The target is a 4'-phosphopantetheinyl transferase domain-containing protein from Enterococcus.

Target sequence: MLHQVINILKEQTGIETTEKDWGFESVTAEREELDPAIIQISKTELPSLVMTHLFVYVDQELGKDYVVYFLTDINSEHEFTRGLLIEGKLQWDLNGGSHD

Starting antibody Fv, numbered sequentially along each chain: VH: DVQLQESGPSLVKPSQTLSLTCSVTGDTKGDYEWSWIRKFPGNRLEYMGYVNGNIAKGYNPSLKSRISITRDTSKNQYYLDLNSVTTEDTATYYCANLYRFYWGQGTLVTVSA VL: DIVLTQSPATLSVTPGNSVSLSCRASQSISSSLHWYQQKSHESPRLLIKYASTLDSGIPSRFRGRGRGTRFRLSINSVETEDFGMYFCQQARTSRRTFGGGTKLEIK

A model of the two together, with the target as the first chain:
């Protein structure tokens, strides 16, 4: 998963990072706790409970944060959606709404 | 190397809004989740809620109509607003990052007429 | 929300003896459970993370075990500085919850 995150950021922004640059958090969340923009852009109806995987990188010089998230099933590795936020703004639509 | 400090009033009157600030210093890069917790006089802890950047936020159902947790990333500050307080809200309030296990020192807020 | 039930509520012990504290979750939380110690007028202090991993700087007399819904914290040869409150906390869900606590006091 972390290798995918490094590649996603590089492909979307041209920024190269290493494993040491990223913070990681994985917890379950109720669908209603998610930001409406994330729910709205999801092409798959999300179950009432999902696993959230959140990877955070902060560019030291600019102070910008980059977040790559994955929403998966709580009992499997089945992925419902993924996205990139730059400074809290969802970038999914900037690349044609890809759901890789 | 990360330090959290709660600040705000120590005395609030019933029916008012309790507003607290958590100021965070040190290297917080990659830290995106922040929570508020309170300890009642009987030493019971209550999880109040969290904000996780622009991904999610969630509140304890018993507080849901009265609580708001927000952040200002540019100031590295996190805020708790609790509306319509009563004497039952008298507690020591902590801000924390429960993923990294950072805790503030706590601030006692007394709700009294 | 996930309810954590701690028992006993109070545990009296003579220093040098060993004790075991219980935490039960209302549903499975896998190993996503942490143990804290809180002394009067102090912030909670992390002891055990993820059910069994001792936090840095915590004495080896503390041990955690469990998975799913049943968890225990053991203290071998209790020392005088160990008296205080002990809390379990689940981290399976974004909205965390705490147990009601166990007070460890001198007998």
């Amino acid at each position: 998963m972390l290798h995918q995150v490094i590649n996603i950021l590089k492909e979307q922004t041209g920024i190269e990072t290493t494993e040491k640059d990223w913070g990681f958090e994985s917890v379950t969340a109720e669908r209603e706790e998610l930001d409406p923009a994330i729910i709205q852009i999801s092409k798959t109806e999300l179950p009432s409970l999902v696993m959230t995987h959140l990877f955070v990188y902060v560019d030291q010089e600019l102070g910008k944060d980059y977040v790559v998230y994955f929403l998966t099933d709580i009992n499997s590795e089945h992925e419902f959606t993924r996205g990139l936020l730059i400074e809290g703004k969802l970038q999914w639509d900037l690349n044609g709404g890809s759901h890789d | 190397d990360v330090q959290l400090q709660e600040s705000g009033p120590s005395l609030v009157k019933p029916s008012q809004t309790l507003s607290l600030t958590c100021s965070v210093t040190g290297d917080t890069k990659g830290d995106y989740e922040w929570s508020w917790i309170r300890k009642f006089p009987g030493n019971r802890l209550e999880y109040m809620g969290y904000v996780n950047g622009n991904i999610a936020k969630g509140y304890n159902p018993s507080l849901k109509s009265r609580i708001s947790i927000t952040r200002d990333t540019s100031k590295n500050q996190y805020y708790l607003d609790l509306n319509s307080v009563t004497t039952e809200d008298t507690a020591t309030y902590y801000c924390a990052n429960l993923y990294r296990f950072y805790w503030g020192q706590g601030t006692l807020v007394t709700v009294s007429a | 929300d996930i309810v954590l039930t701690q028992s006993p509520a109070t545990l009296s012990v003579t220093p040098g003896n060993s004790v075991s504290l219980s935490c039960r979750a209302s549903q499975s939380i896998s190993s996503s459970l942490h143990w804290y110690q809180q002394k009067s007028h102090e912030s909670p202090r992390l002891l055990i993370k993820y059910a069994s991993t001792l936090d840095s700087g915590i004495p080896s007399r503390f041990r955690g075990r469990g998975r799913g819904t049943r968890f225990r914290l053991s203290i071998n040869s209790v020392e005088t500085e160990d008296f205080g409150m002990y809390f379990c906390q689940q981290a399976r869900t974004s909205r965390r919850t705490f147990g009601g606590g166990t007070k460890l006091e001198i007998k």

Nothing here was measured: all structures and outcomes are a model's predictions.

## Design 1: heavy-chain 53

Heavy-chain Gly53, in CDR-H2, has no stable contact with the target and is changed to Tyr. Predicted binding is stronger, and this design becomes the template for further substitutions.

The tyrosine lies against target Leu54, Asp65, Val67, Leu85 and Gly88, and hydrogen-bonds to Asp65. Its ring probably helps by covering a largely nonpolar patch, though the pose also shifts and other contacts change.

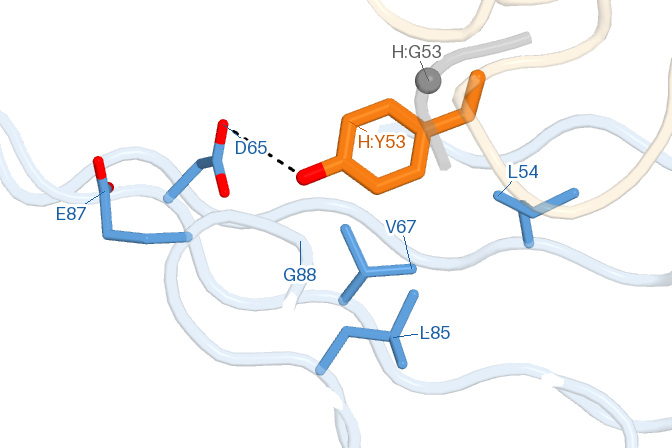
Heavy-chain Gly53 to Tyr near target Leu54, Asp65, Val67 and Leu85, with the old residue gray, the new orange and the target blue. In every panel, a dashed line is a polar contact in that particular model; a bond that most other predictions lack is treated as absent in the text.

## Design 2: heavy-chain 32 and 52

Heavy-chain Tyr32 to Leu, in CDR-H1, is paired with Asn52 to Phe, in CDR-H2. Tyr32 contacts target Gly23, Glu25 and Val56, while Asn52 only grazes Val27, Thr52 and Leu54. The design ranks higher, and both substitutions are kept.

Leu32 retains a backbone hydrogen bond to target Glu25 and rests on Leu54 and Val56. Phe52 spreads across target Glu25, Ser26, Val27, Thr52 and Leu54. Better nonpolar coverage of these strands is the likely benefit, but the two contributions cannot be separated.

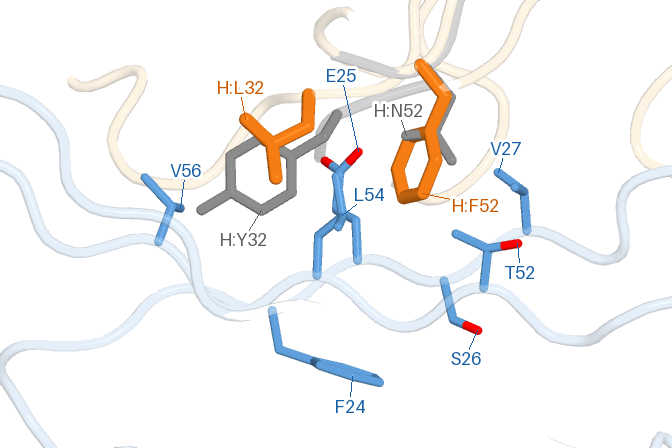
Heavy-chain Tyr32 to Leu and Asn52 to Phe, with target Glu25, Val27, Leu54 and Val56.

## Design 3: heavy-chain 33, light-chain 93

The substitutions are heavy-chain Glu33 to Pro, in CDR-H1, and light-chain Thr93 to Asp, in CDR-L3. The glutamate touches target Val27 and bonds through its backbone to Glu25; the threonine touches Leu49. Computed binding drops sharply, so the template stays.

In a shifted pose, Pro33 meets target Val56 and Asp93 brushes Phe24. Heavy-chain positions 32 and 33 both lose their backbone bonds to Glu25, plausibly because proline has no amide hydrogen and constrains the loop.

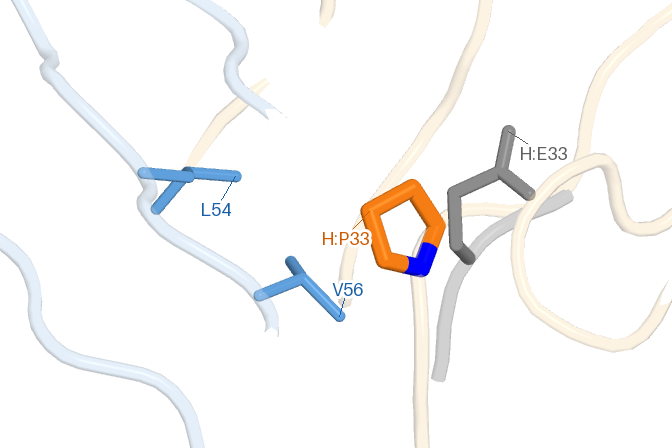
Heavy-chain Glu33 to Pro near target Leu54 and Val56, with the old binder laid onto the new pose.

## Design 4: heavy-chain 50, light-chain 94

Heavy-chain Tyr50 to Trp, in CDR-H2, accompanies light-chain Ser94 to His, in CDR-L3. Tyr50 hydrogen-bonds to target Glu33; Ser94 touches Val27 and bonds to the Thr28 backbone. The calculation strongly disfavors the pair.

Trp50 makes only glancing contact with target Ala29 and Glu33, and His94 keeps just Val27. The larger rings may fit poorly where their predecessors formed hydrogen bonds.

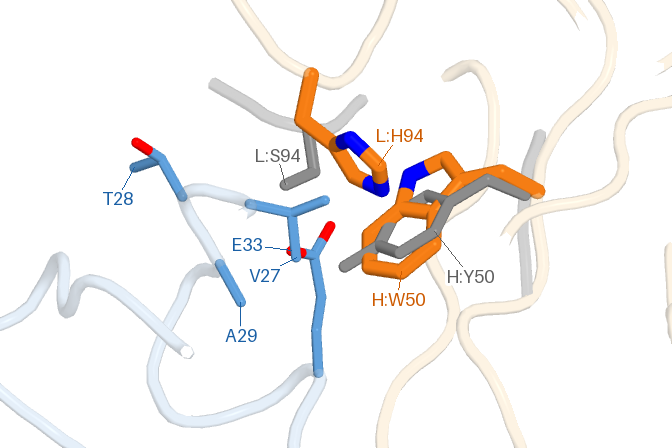
Heavy-chain Tyr50 to Trp and light-chain Ser94 to His, with target Val27, Thr28, Ala29 and Glu33.

## Design 5: heavy-chain 50 and 52

Heavy-chain Tyr50 to His alters a partner of target Glu33, while Phe52 to Tyr adds a hydroxyl to the ring spanning Glu25 through Val27, Thr52 and Leu54. By the model, this design is less likely to bind.

His50 scarcely reaches target Glu33, and Tyr52 holds only Val27 and Leu54. Either loss could account for the result.

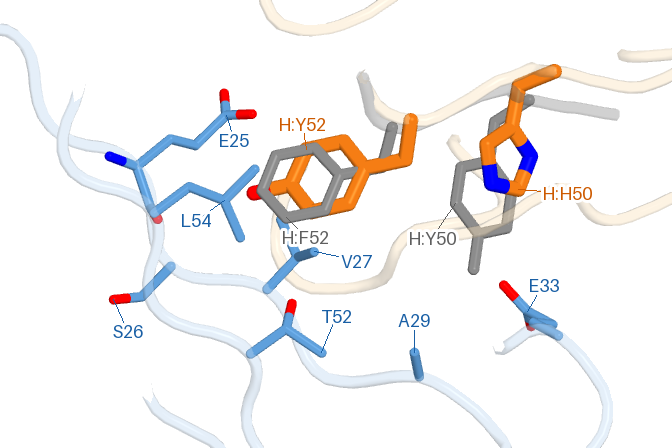
Heavy-chain Tyr50 to His and Phe52 to Tyr, with target Val27, Glu33 and Leu54.

## Design 6: heavy-chain 100

Heavy-chain Arg100 to Asn replaces a CDR-H3 residue that forms a salt bridge with target Glu25 and a hydrogen bond to the Phe24 backbone. Predicted binding is about the same, and the template keeps Arg.

Asn100 hydrogen-bonds to target Glu25, suggesting that a neutral polar partner can stand in for the charge.

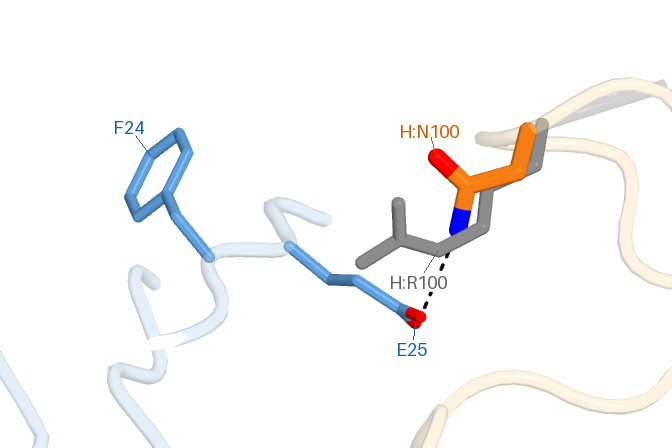
Heavy-chain Arg100 to Asn, with target Phe24 and Glu25.

## Design 7: heavy-chain 33 and 52

Heavy-chain Glu33 to Leu is combined with Phe52 to Tyr. Both old residues contact target Glu25 and Val27, and Phe52 also reaches Ser26, Thr52 and Leu54. The combination ranks lower.

Leu33 loses the backbone bond to target Glu25 and hardly engages the surface. Tyr52 gains a bond to the Glu25 backbone but gives up Ser26 and Thr52. The new bond apparently does not repay these losses.

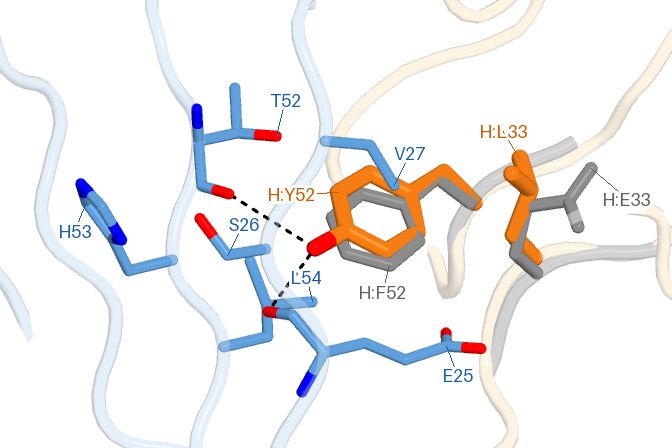
Heavy-chain Glu33 to Leu and Phe52 to Tyr, with target Glu25, Ser26, Val27 and Thr52.

## Design 8: heavy-chain 32 and 58

Heavy-chain Leu32 to Ile comes with Gly58 to Leu, in CDR-H2. Leu32 contacts target Glu25, Leu54 and Val56, whereas Gly58 just skims target Glu33. The design is far less likely to bind, by the model.

The antibody cannot be placed with confidence, so contacts offer no explanation. Branching near the backbone at 32 or added bulk at 58 might be responsible.

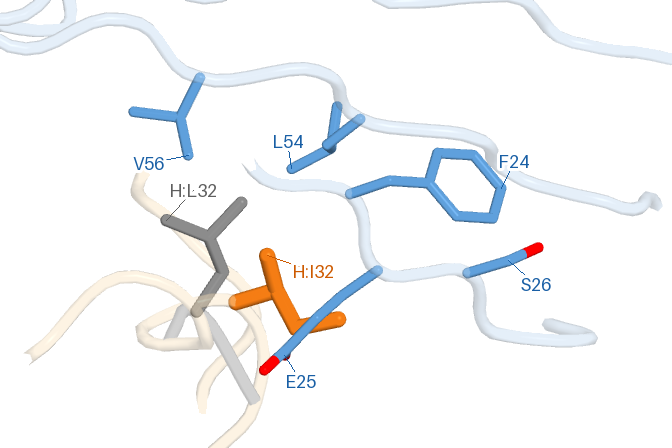
Heavy-chain Leu32 to Ile near target Glu25, Leu54 and Val56, with the variant laid onto the earlier pose.

## Design 9: light-chain 93

Light-chain Thr93, which rests on target Leu49, now changes to Asp alone. Computed binding goes down.

Asp93 leaves Leu49 and sits near target Glu30, where like charges probably repel. The loss is smaller than in design 3, implying that the proline there adds its own cost.

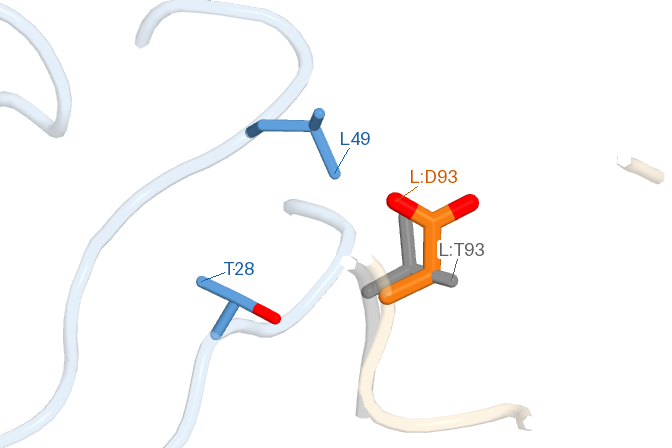
Light-chain Thr93 to Asp, with target Thr28 and Leu49.

## Design 10: heavy-chain 30 and 31

In CDR-H1, heavy-chain Gly30 to Ile joins Asp31 to Leu. Gly30 lightly touches target Gly23, Glu25 and Val56, and Asp31 lies near the similarly charged Glu25. The calculation favors this design, which becomes the template.

Ile30 settles on target Val56 and Val58, while Leu31 makes little contact. Added nonpolar packing, relief of repulsion or both may explain the gain. Light-chain contacts also rearrange, with Arg92 bonding to target Asn75 and Ser94 to target Glu33.

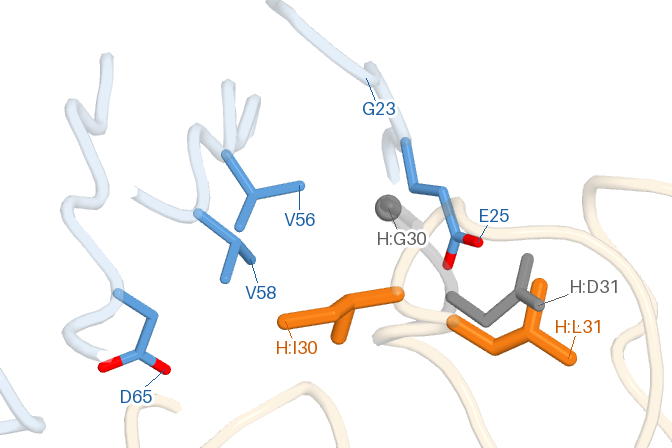
Heavy-chain Gly30 to Ile and Asp31 to Leu, with target Glu25, Val56 and Val58.

## Design 11: heavy-chain 97, light-chain 92

Heavy-chain Asn97 to Pro, in CDR-H3, and light-chain Arg92 to Ser, in CDR-L3, replace residues that hydrogen-bond to target Glu25 and Asn75, respectively. Predicted binding is much weaker.

Both bonds vanish, as do the backbone bonds from heavy-chain Leu32 and Glu33 to target Glu25. Disruption of the network around Glu25 is a likely cause, though neither substitution is tested alone.

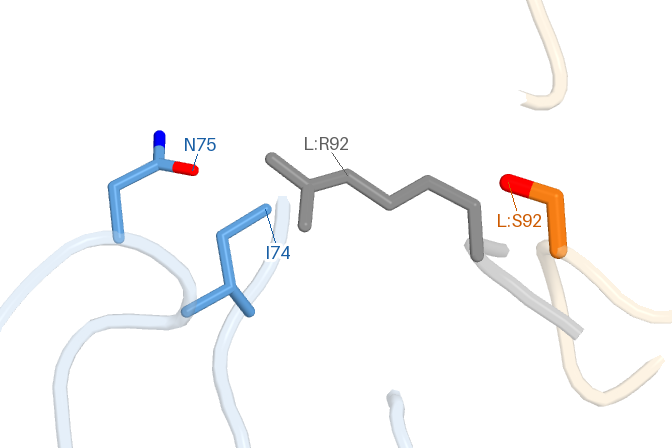
Light-chain Arg92 to Ser, with target Ile74 and Asn75.

## Design 12: heavy-chain 99, light-chain 94

Heavy-chain Tyr99 to Arg, in CDR-H3, is made with light-chain Ser94 to Lys. Tyr99 lies along target Phe24, Glu25 and Ser26, and Ser94 bonds to target Glu33. This design ranks far lower.

Arg99 forms a salt bridge with target Glu25 and bonds to the Ser26 backbone, but loses Phe24. Lys94 trades its predecessor's hydrogen bond for contact with Val27. Even near acidic residues, positive charge seems unable to replace the earlier fit.

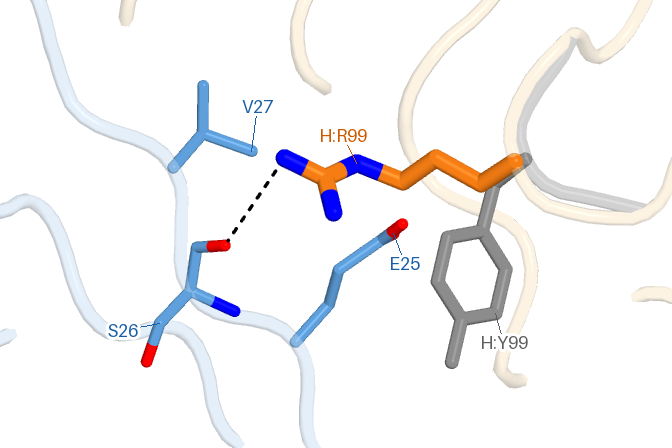
Heavy-chain Tyr99 to Arg near target Glu25, Ser26 and Val27, with the old binder laid onto the new pose.

## Design 13: heavy-chain 50 and 99

Heavy-chain Tyr50 to Phe is paired with Tyr99 to Arg. Tyr50 touches target Val27 and bonds to target Glu33; Tyr99 covers Phe24 through Ser26. Computed binding falls steeply.

Lacking a hydroxyl, Phe50 touches target Glu33 without a hydrogen bond, and Arg99 contacts only Val27. Both designs containing Arg99 suffer large losses, which casts suspicion on it without isolating its effect.

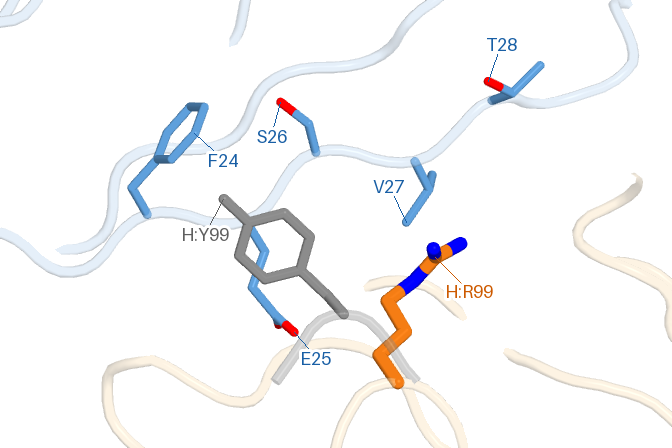
Heavy-chain Tyr99 to Arg, with target Phe24 through Thr28.

## Design 14: heavy-chain 32 and 52

Heavy-chain Leu32 to Tyr restores the starting residue, alongside Phe52 to Tyr. Together, the old side chains cover target Glu25 through Val27, Thr52, Leu54 and Val56. The pair is heavily disfavored by the calculation.

Tyr32 gains a hydrogen bond to target Asp65 but leaves Leu54. Tyr52 bonds to the target backbone at Glu25 and Thr52 but no longer packs against Glu25 or Ser26. Close packing may matter more here than extra hydrogen bonds.

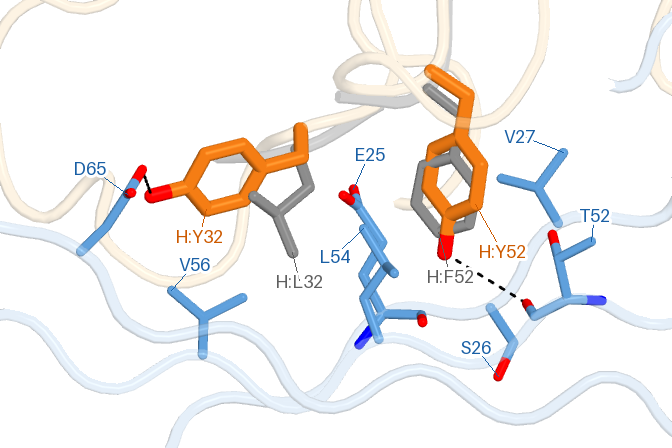
Heavy-chain Leu32 to Tyr and Phe52 to Tyr, with target Glu25, Thr52, Leu54, Val56 and Asp65.

## Design 15: heavy-chain 50

Heavy-chain Tyr50 to Ala removes the ring that touches target Val27 and the hydroxyl that bonds to target Glu33. Predicted binding is weaker.

Ala50 makes no lasting contact. Since Trp, His and Phe also lack the hydrogen bond in their designs, tyrosine's combination of reach and hydroxyl probably suits this site.

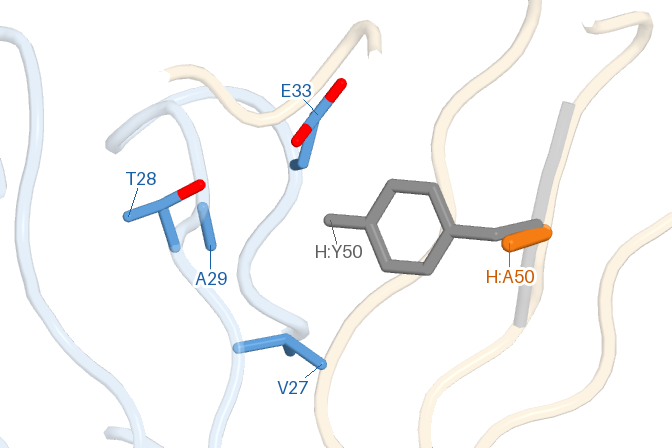
Heavy-chain Tyr50 to Ala, with target Val27, Thr28, Ala29 and Glu33.

## What the predictions favor

Design 10 is the best overall, ranking far higher than the start, with a confidently predicted interface. It carries heavy-chain Gly30 to Ile, Asp31 to Leu, Tyr32 to Leu, Asn52 to Phe and Gly53 to Tyr.

Final sequence: VH: DVQLQESGPSLVKPSQTLSLTCSVTGDTKILLEWSWIRKFPGNRLEYMGYVFYNIAKGYNPSLKSRISITRDTSKNQYYLDLNSVTTEDTATYYCANLYRFYWGQGTLVTVSA VL: DIVLTQSPATLSVTPGNSVSLSCRASQSISSSLHWYQQKSHESPRLLIKYASTLDSGIPSRFRGRGRGTRFRLSINSVETEDFGMYFCQQARTSRRTFGGGTKLEIK

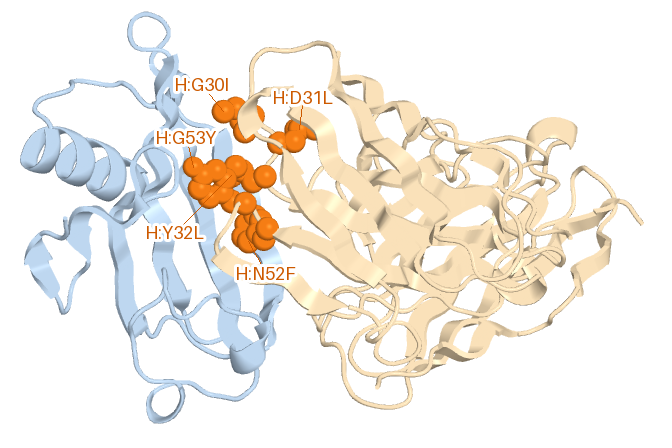
The final complex, with the target pale blue, the binder pale orange and side chains that differ from the start as orange spheres.

The predictions favor nonpolar coverage of the target's strands around Val27, Leu54, Val56, Val58 and Val67. The heavy chain supplies it with aliphatic residues at 30 and 32, Phe at 52, and Tyr at 53, which also bonds to target Asp65.

They also favor keeping polar partners for the target's glutamates. Target Glu25 is held by the backbone of heavy-chain 32 and 33, by Asn97, and by either Arg or Asn at 100, with Tyr99 alongside. Target Glu33 pairs with heavy-chain Tyr50, the Lys57 backbone and light-chain Ser94, and target Glu30 with light-chain Arg95.

The clearest things to avoid are Asp at light-chain 93 and truncation of heavy-chain Tyr50. Paired substitutions argue, less directly, against heavy-chain Asp31, Pro33, Pro97, Tyr52 and Arg99, and against larger residues at light-chain 94. In these calculations, a new hydrogen bond or salt bridge seldom pays when existing packing and backbone bonds are lost along the way.